A nanobody against a rhodanese domain-containing protein

A phenylalanine on a helix of the target, a rhodanese domain-containing protein from Bacillota, lies where all three CDRs and the framework of the starting nanobody meet. Every structure and outcome here is computed, and none has been confirmed by experiment. Residues are numbered sequentially along each chain, not by an antibody scheme.

Target sequence: MDKLAFLEMYLDLYRNHFTVLEAMKAENSDIVVLDIRNAPSQIKKEQIKGAKVMPAKDLANHLTELDKNKTYVVYDWNGGSVLGKHALFILLKAGFKAYELAGAFEGWKGMHLPTEKC

Starting nanobody: QVQLVESGGGLVQAGGSLRLSCAASGRLSSDYIIAWFRRAPGKEREFVAAIDLKRGKTYYTDSVKGRFTISRDHAKNTVSLQMNSLRPEDTAVYYCAALAKYFSGSGTILSWGQGTRVTVSA

That phenylalanine is Phe18, and the binder surrounds it with Ile33, Phe47, Ala50, Tyr59 and Leu99. The framework also covers target Met111 and His112, while CDR3 reaches across to target Leu11. This design is the current lead until a candidate outperforms it.

The first candidate has tyrosine in place of Thr58 in CDR2 and arginine in place of Ser104 in CDR3, and it ranks far lower. Thr58 has no lasting contact, whereas Ser104 grazes target Leu11, Asn16 and Ala102. A long, charged side chain may fit poorly there, but the complex is too uncertain to blame either substitution.

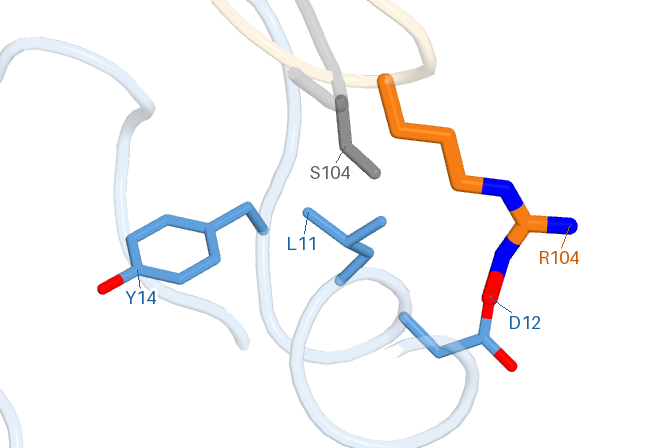
Arginine (orange) in place of Ser104 (gray), with target Leu11, Asp12 and Tyr14 in blue. Each close-up shows one of several predicted models, with close polar atoms joined by dashes; the text goes by what most predictions agree on, which may be fewer bonds.

With alanine in place of Ser106 and proline in place of Thr108, the design underperforms in silico. Both original CDR3 residues make only glancing contact, Ser106 with target Asn16, Ala102 and Gly103, and Thr108 with target Met111. Losing hydroxyls or constraining the backbone could unsettle the loop, though no reliable placement emerges to show it.

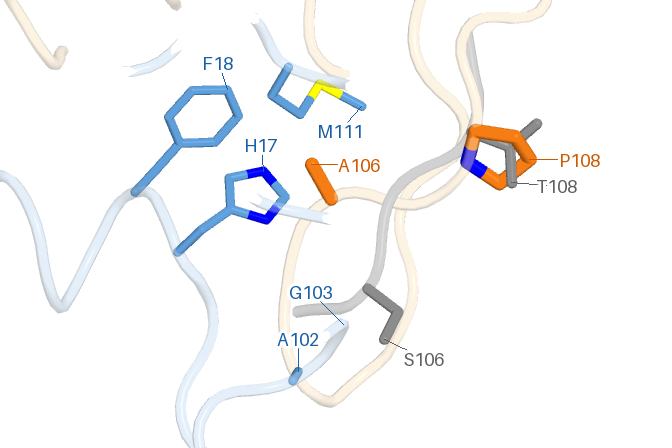
Alanine in place of Ser106 and proline in place of Thr108, overlaid on the current lead near target Ala102, Gly103 and Met111.

The next candidate puts leucine in place of Phe103, threonine in place of Ser104, valine in place of Ser106 and leucine in place of Gly107. It ranks higher and becomes the current lead. Leu103 keeps the contact with target Leu11, and Thr104 now joins it. Val106 rests on target Ala102, while Leu107 fits against target His17, Phe18 and Met111, where glycine offered very little. Fuller nonpolar packing along CDR3 probably accounts for the gain, but no single substitution can take the credit.

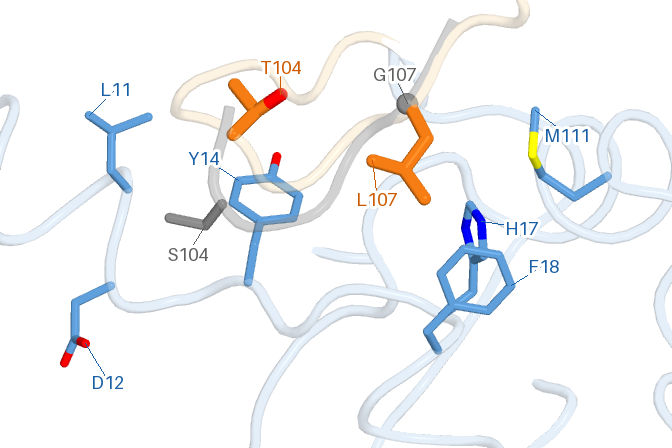
Threonine in place of Ser104 and leucine in place of Gly107, with target Leu11, His17, Phe18 and Met111.

Alanine in place of Ile33 in CDR1, with valine in place of Leu99 and asparagine in place of Val106 in CDR3, outperforms the current lead in silico, and all three carry forward. Ala33 and Val99 draw back from target Phe18, although Val99 stays on target Met111 and framework Phe37 regains a contact with that methionine, lost in the previous step. Asn106 trades packing on target Ala102 for a hydrogen bond to the backbone of target Gly103. An amide suits accessible loop backbone, and less crowding around Phe18 may also help.

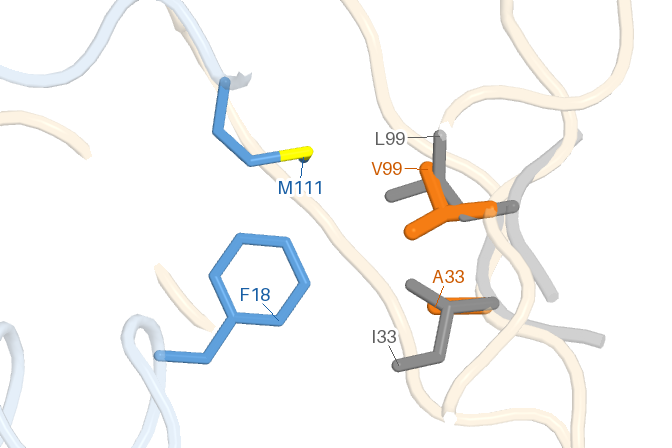
Valine in place of Leu99 and alanine in place of Ile33, beside target Phe18 and Met111.

Methionine in place of Leu103 and tyrosine in place of Thr104 together rank lower. Tyr104 still lies against target Leu11, but Met103 loses what is by now only a light touch on it. The hydrogen bond from binder Asn106 also disappears, suggesting that these substitutions shift the neighbouring stretch of loop.

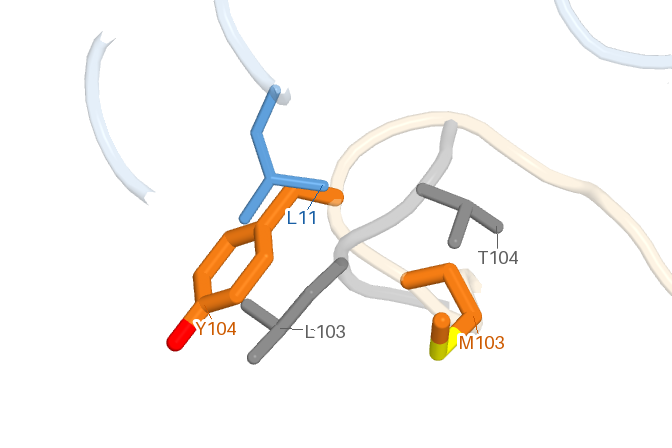
Tyrosine in place of Thr104 and methionine in place of Leu103, beside target Leu11.

A candidate with phenylalanine in place of Tyr59, valine in place of Leu103, serine in place of Asn106 and valine in place of Ile109 underperforms badly in silico. Each substitution trims a side chain facing the target, including Tyr59 on target Phe18 and Glu22, and Ile109 on target Met111. Small losses may add up, but the new contacts cannot be read with confidence.

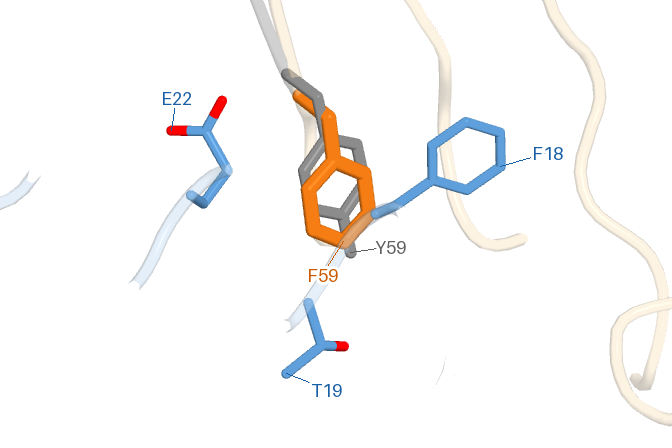
Phenylalanine in place of Tyr59, with target Phe18, Thr19 and Glu22.

Putting aspartate in place of Leu103 and asparagine in place of Gly105 sends the design far lower in rank, with no dependable binding geometry. A carboxylate would be an awkward neighbour for target Leu11. Binder Gly105, which skims target Asn16 and Ala102, may also allow a turn that larger residues hinder.

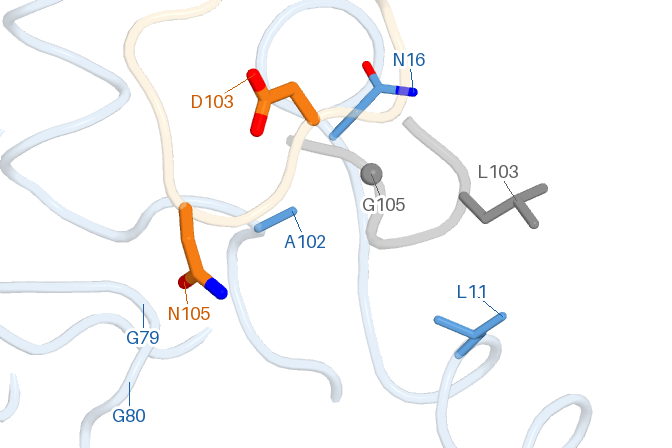
Asparagine in place of Gly105 and aspartate in place of Leu103, overlaid on the current lead near target Leu11, Asn16 and Ala102.

Next come alanine in place of Thr104, isoleucine in place of Asn106, lysine in place of Leu107 and leucine in place of Ile109, a combination that ranks far lower. Its placement is uncertain, so the explanation rests on chemistry. Isoleucine cannot make a side-chain hydrogen bond to target Gly103, and lysine would bring charge into the largely nonpolar patch that Leu107 covers.

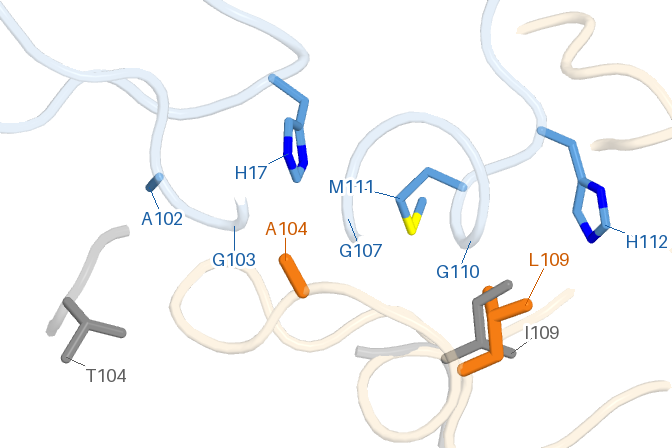
Alanine in place of Thr104 and leucine in place of Ile109, overlaid on the current lead near target His17, Ala102, Met111 and His112.

Asparagine in place of Lys57, leucine in place of Tyr59 and methionine in place of Leu107 underperform by a wide margin in silico. In the current lead, Lys57 forms a salt bridge with target Glu22, and both Tyr59 and Leu107 lean on target Phe18. Disturbing all three plausibly weakens the predicted hold on this helix, though the candidate yields no trustworthy complex.

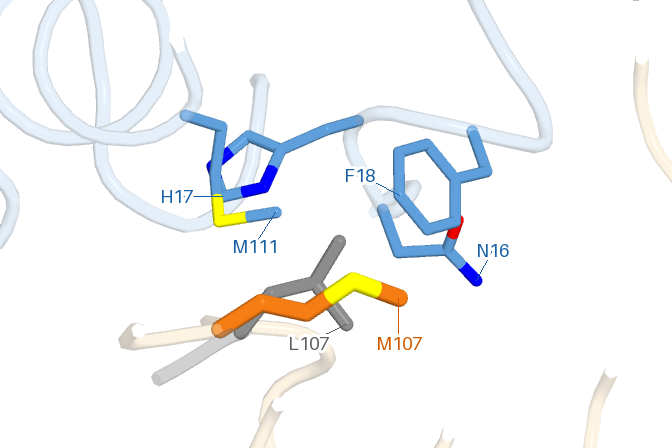
Methionine in place of Leu107, with target Asn16, His17, Phe18 and Met111.

With proline in place of Ala33, asparagine in place of Tyr59 and phenylalanine in place of Leu103, the nanobody ranks far lower and cannot be placed reliably. Ala33 and Leu103 contribute little contact, so removing the ring beside target Phe18 is a natural suspect. Proline could equally distort the end of CDR1.

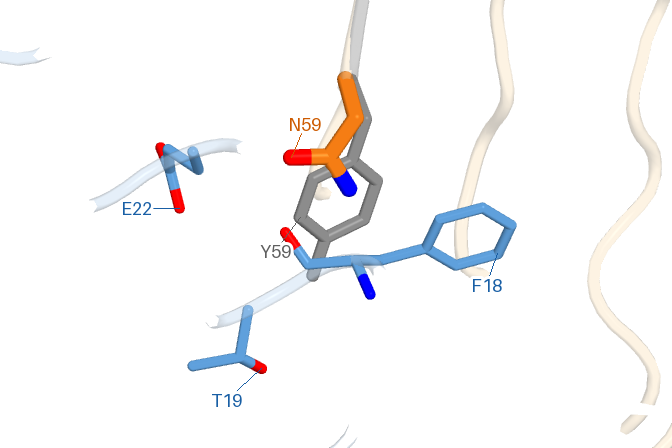
Asparagine in place of Tyr59, overlaid on the current lead near target Phe18, Thr19 and Glu22.

Asparagine in place of Tyr59 returns, now with isoleucine in place of Val99, and the pair underperforms heavily in silico. The binding geometry is again unresolved. Since isoleucine adds just one carbon beside target Met111, suspicion of Asn59 grows, although it is never tested alone.

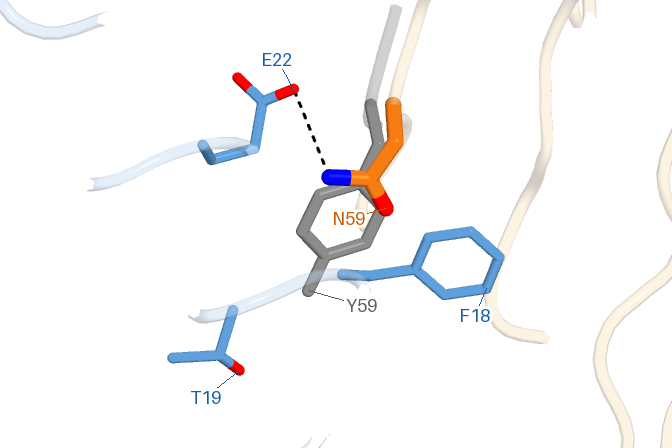
Asparagine in place of Tyr59, with target Phe18, Thr19 and Glu22.

Another candidate carries arginine in place of Tyr59, valine in place of Thr104 and tyrosine in place of Asn106, and ranks far lower. It gives up both the aromatic ring against target Phe18 and the amide at target Gly103. Either loss could matter, and the modelled complex is too doubtful to separate them.

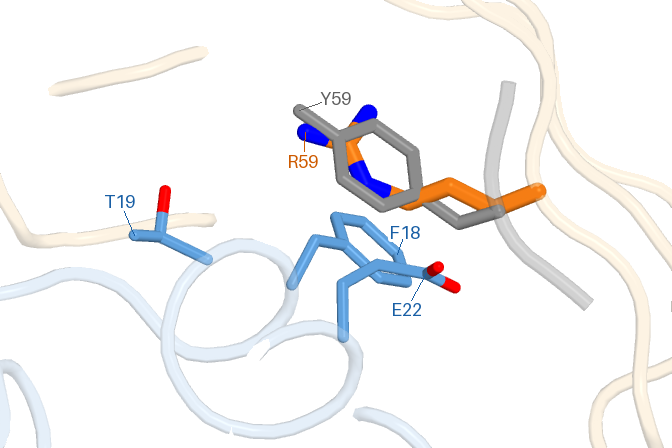
Arginine in place of Tyr59, with target Phe18, Thr19 and Glu22.

Phenylalanine in place of Gly105, paired with alanine in place of Ile109, underperforms severely in silico. One adds bulk where CDR3 passes target Asn16 and Ala102, and the other removes most of a side chain covering target Met111. Crowding and a cavity are both plausible, but there is no credible arrangement to inspect.

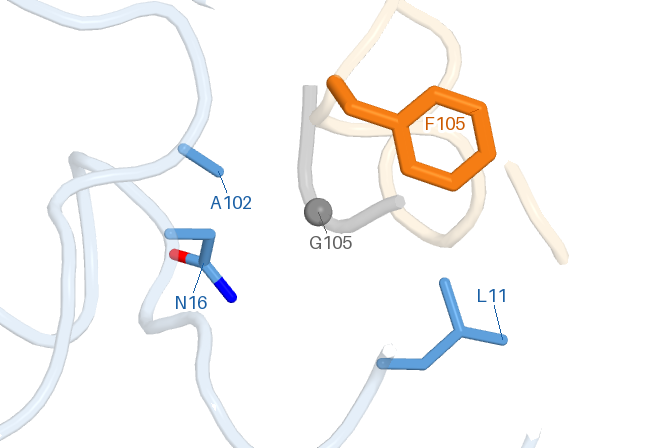
Phenylalanine in place of Gly105, overlaid on the current lead near target Leu11, Asn16 and Ala102.

With arginine in place of Lys57 and aspartate in place of Asn106, the design ranks lower. Arginine keeps the positive charge yet loses the salt bridge to target Glu22. Asp106 preserves the hydrogen bond to target Gly103, so the cost may lie in the missing ion pair or in partly burying a carboxylate.

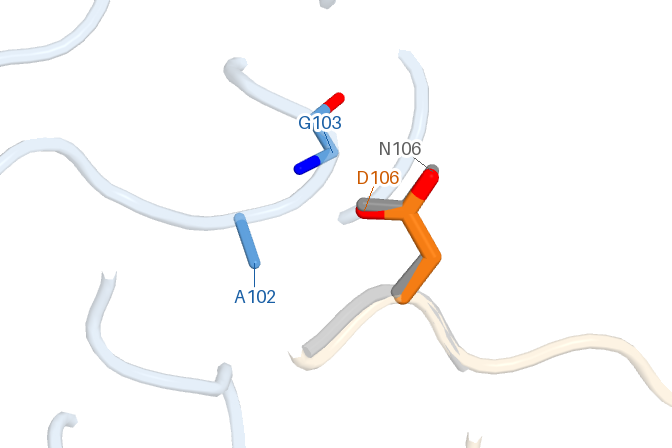
Aspartate in place of Asn106, beside target Ala102 and Gly103.

Valine in place of Ala33, serine in place of Lys101 and phenylalanine in place of Ile109 rank far lower as a set. Lys101 in CDR3 has no stable partner on the target, while the other two positions gain bulk near target Phe18 and Met111. Overpacking is possible, though the new interface is too uncertain to confirm it.

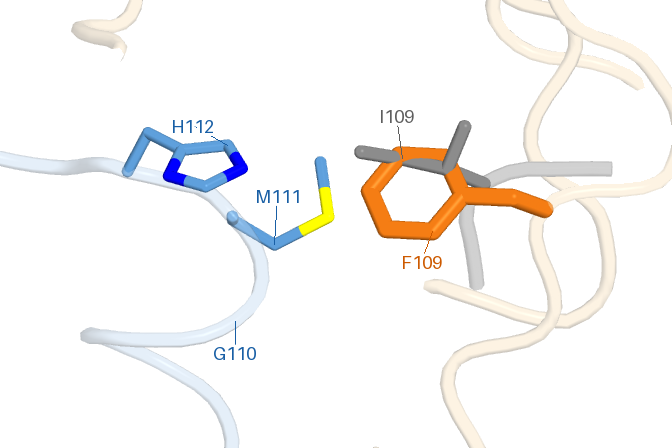
Phenylalanine in place of Ile109, with target Gly110, Met111 and His112.

A candidate combining tyrosine in place of Ala50, isoleucine in place of Leu103, valine in place of Thr104 and leucine in place of Gly105 greatly underperforms in silico. Tyr50 in CDR2 still meets target Phe18, and Ile103 and Val104 both sit on target Leu11. However, Leu105 finds no steady contact, and framework Phe47 comes off target Leu21. The tyrosine may wedge the surfaces apart, but these modest changes do not fully explain so large a drop.

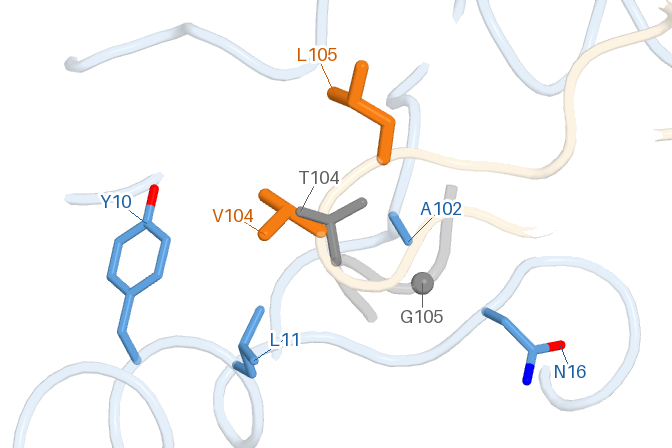
Valine in place of Thr104 and leucine in place of Gly105, with target Tyr10, Leu11, Asn16 and Ala102.

Serine in place of Arg55 in CDR2 and glutamine in place of Lys101 rank higher, making this candidate the current lead. Position 55 has no lasting target contact before or after, and Gln101 only brushes target Asn16. Shedding two positive charges may help, but the contacts themselves explain little.

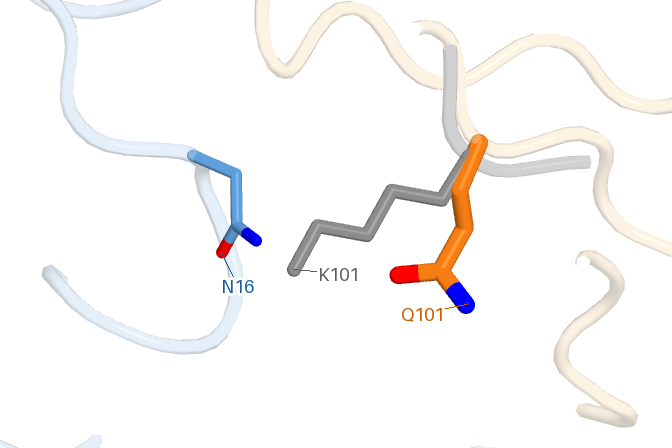
Glutamine in place of Lys101, beside target Asn16.

Phenylalanine in place of each of Tyr59, Asn106 and Leu107 underperforms the current lead in silico. Phe59 retains the contacts with target Phe18 and Glu22. Phe106 spreads over target Tyr14, Ala102 and Gly103 but forfeits the hydrogen bond, while Phe107 keeps target His17 and Phe18 and exchanges Met111 for Asn16. The added aromatic surface apparently does not repay what is lost.

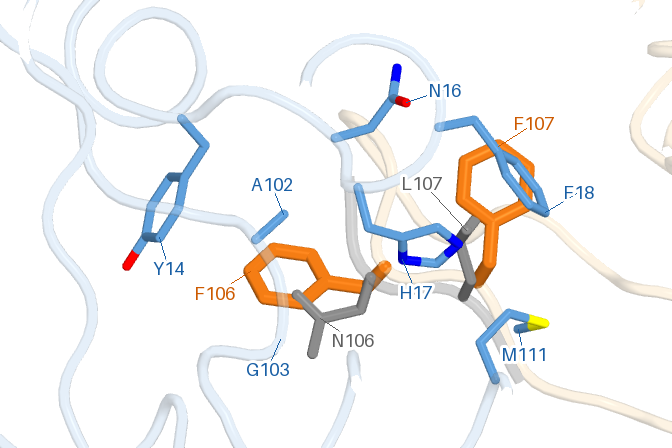
Phenylalanine in place of Leu107 and Asn106, with target Tyr14, Asn16, His17, Phe18, Ala102, Gly103 and Met111.

The best design overall therefore carries Ala33, Ser55, Val99, Gln101, Leu103, Thr104, Asn106 and Leu107. It ranks far higher than the starting nanobody, and its interface is predicted with moderate confidence.

Final nanobody: QVQLVESGGGLVQAGGSLRLSCAASGRLSSDYAIAWFRRAPGKEREFVAAIDLKSGKTYYTDSVKGRFTISRDHAKNTVSLQMNSLRPEDTAVYYCAAVAQYLTGNLTILSWGQGTRVTVSA

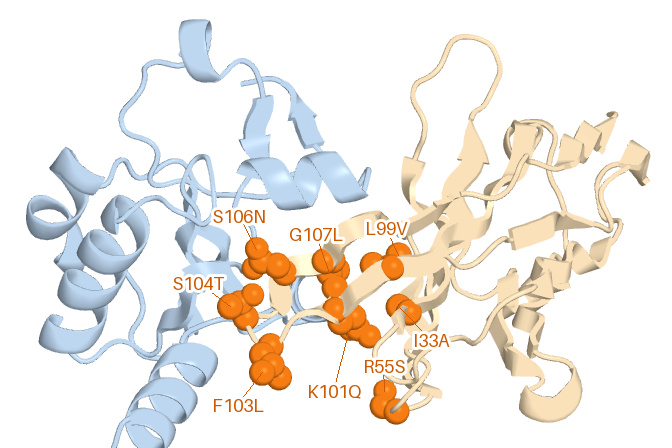
The final complex, with the target in pale blue, the binder in pale orange and the side chains that differ from the start as orange spheres.

The predictions favor a binder that packs closely around target Phe18 and Met111. On the binder, that means small Ala50 and aromatic Tyr59 at the phenylalanine, aliphatic Val99 and Ile109 at the methionine, and Leu107 spanning both. Framework Phe37, Arg45, Phe47 and Trp112 gather around target His112, with Phe47 making a backbone hydrogen bond, and binder Tyr60 and Asp62 engage target Lys25, though none of these positions is varied. The salt bridge from binder Lys57 is not among the final contacts, so it may be dispensable.

Along the rest of CDR3, the predictions favor moderately sized Leu103 and Thr104 against target Leu11, glycine at 105, and a neutral amide at 106 for the backbone of target Gly103. They disfavor designs that replace Tyr59, put charge at 103, 104 or 107, or bring large rings to 50, 104 through 107, or 109. Because every candidate changes several residues, these preferences are firmer for the combinations than for any one position.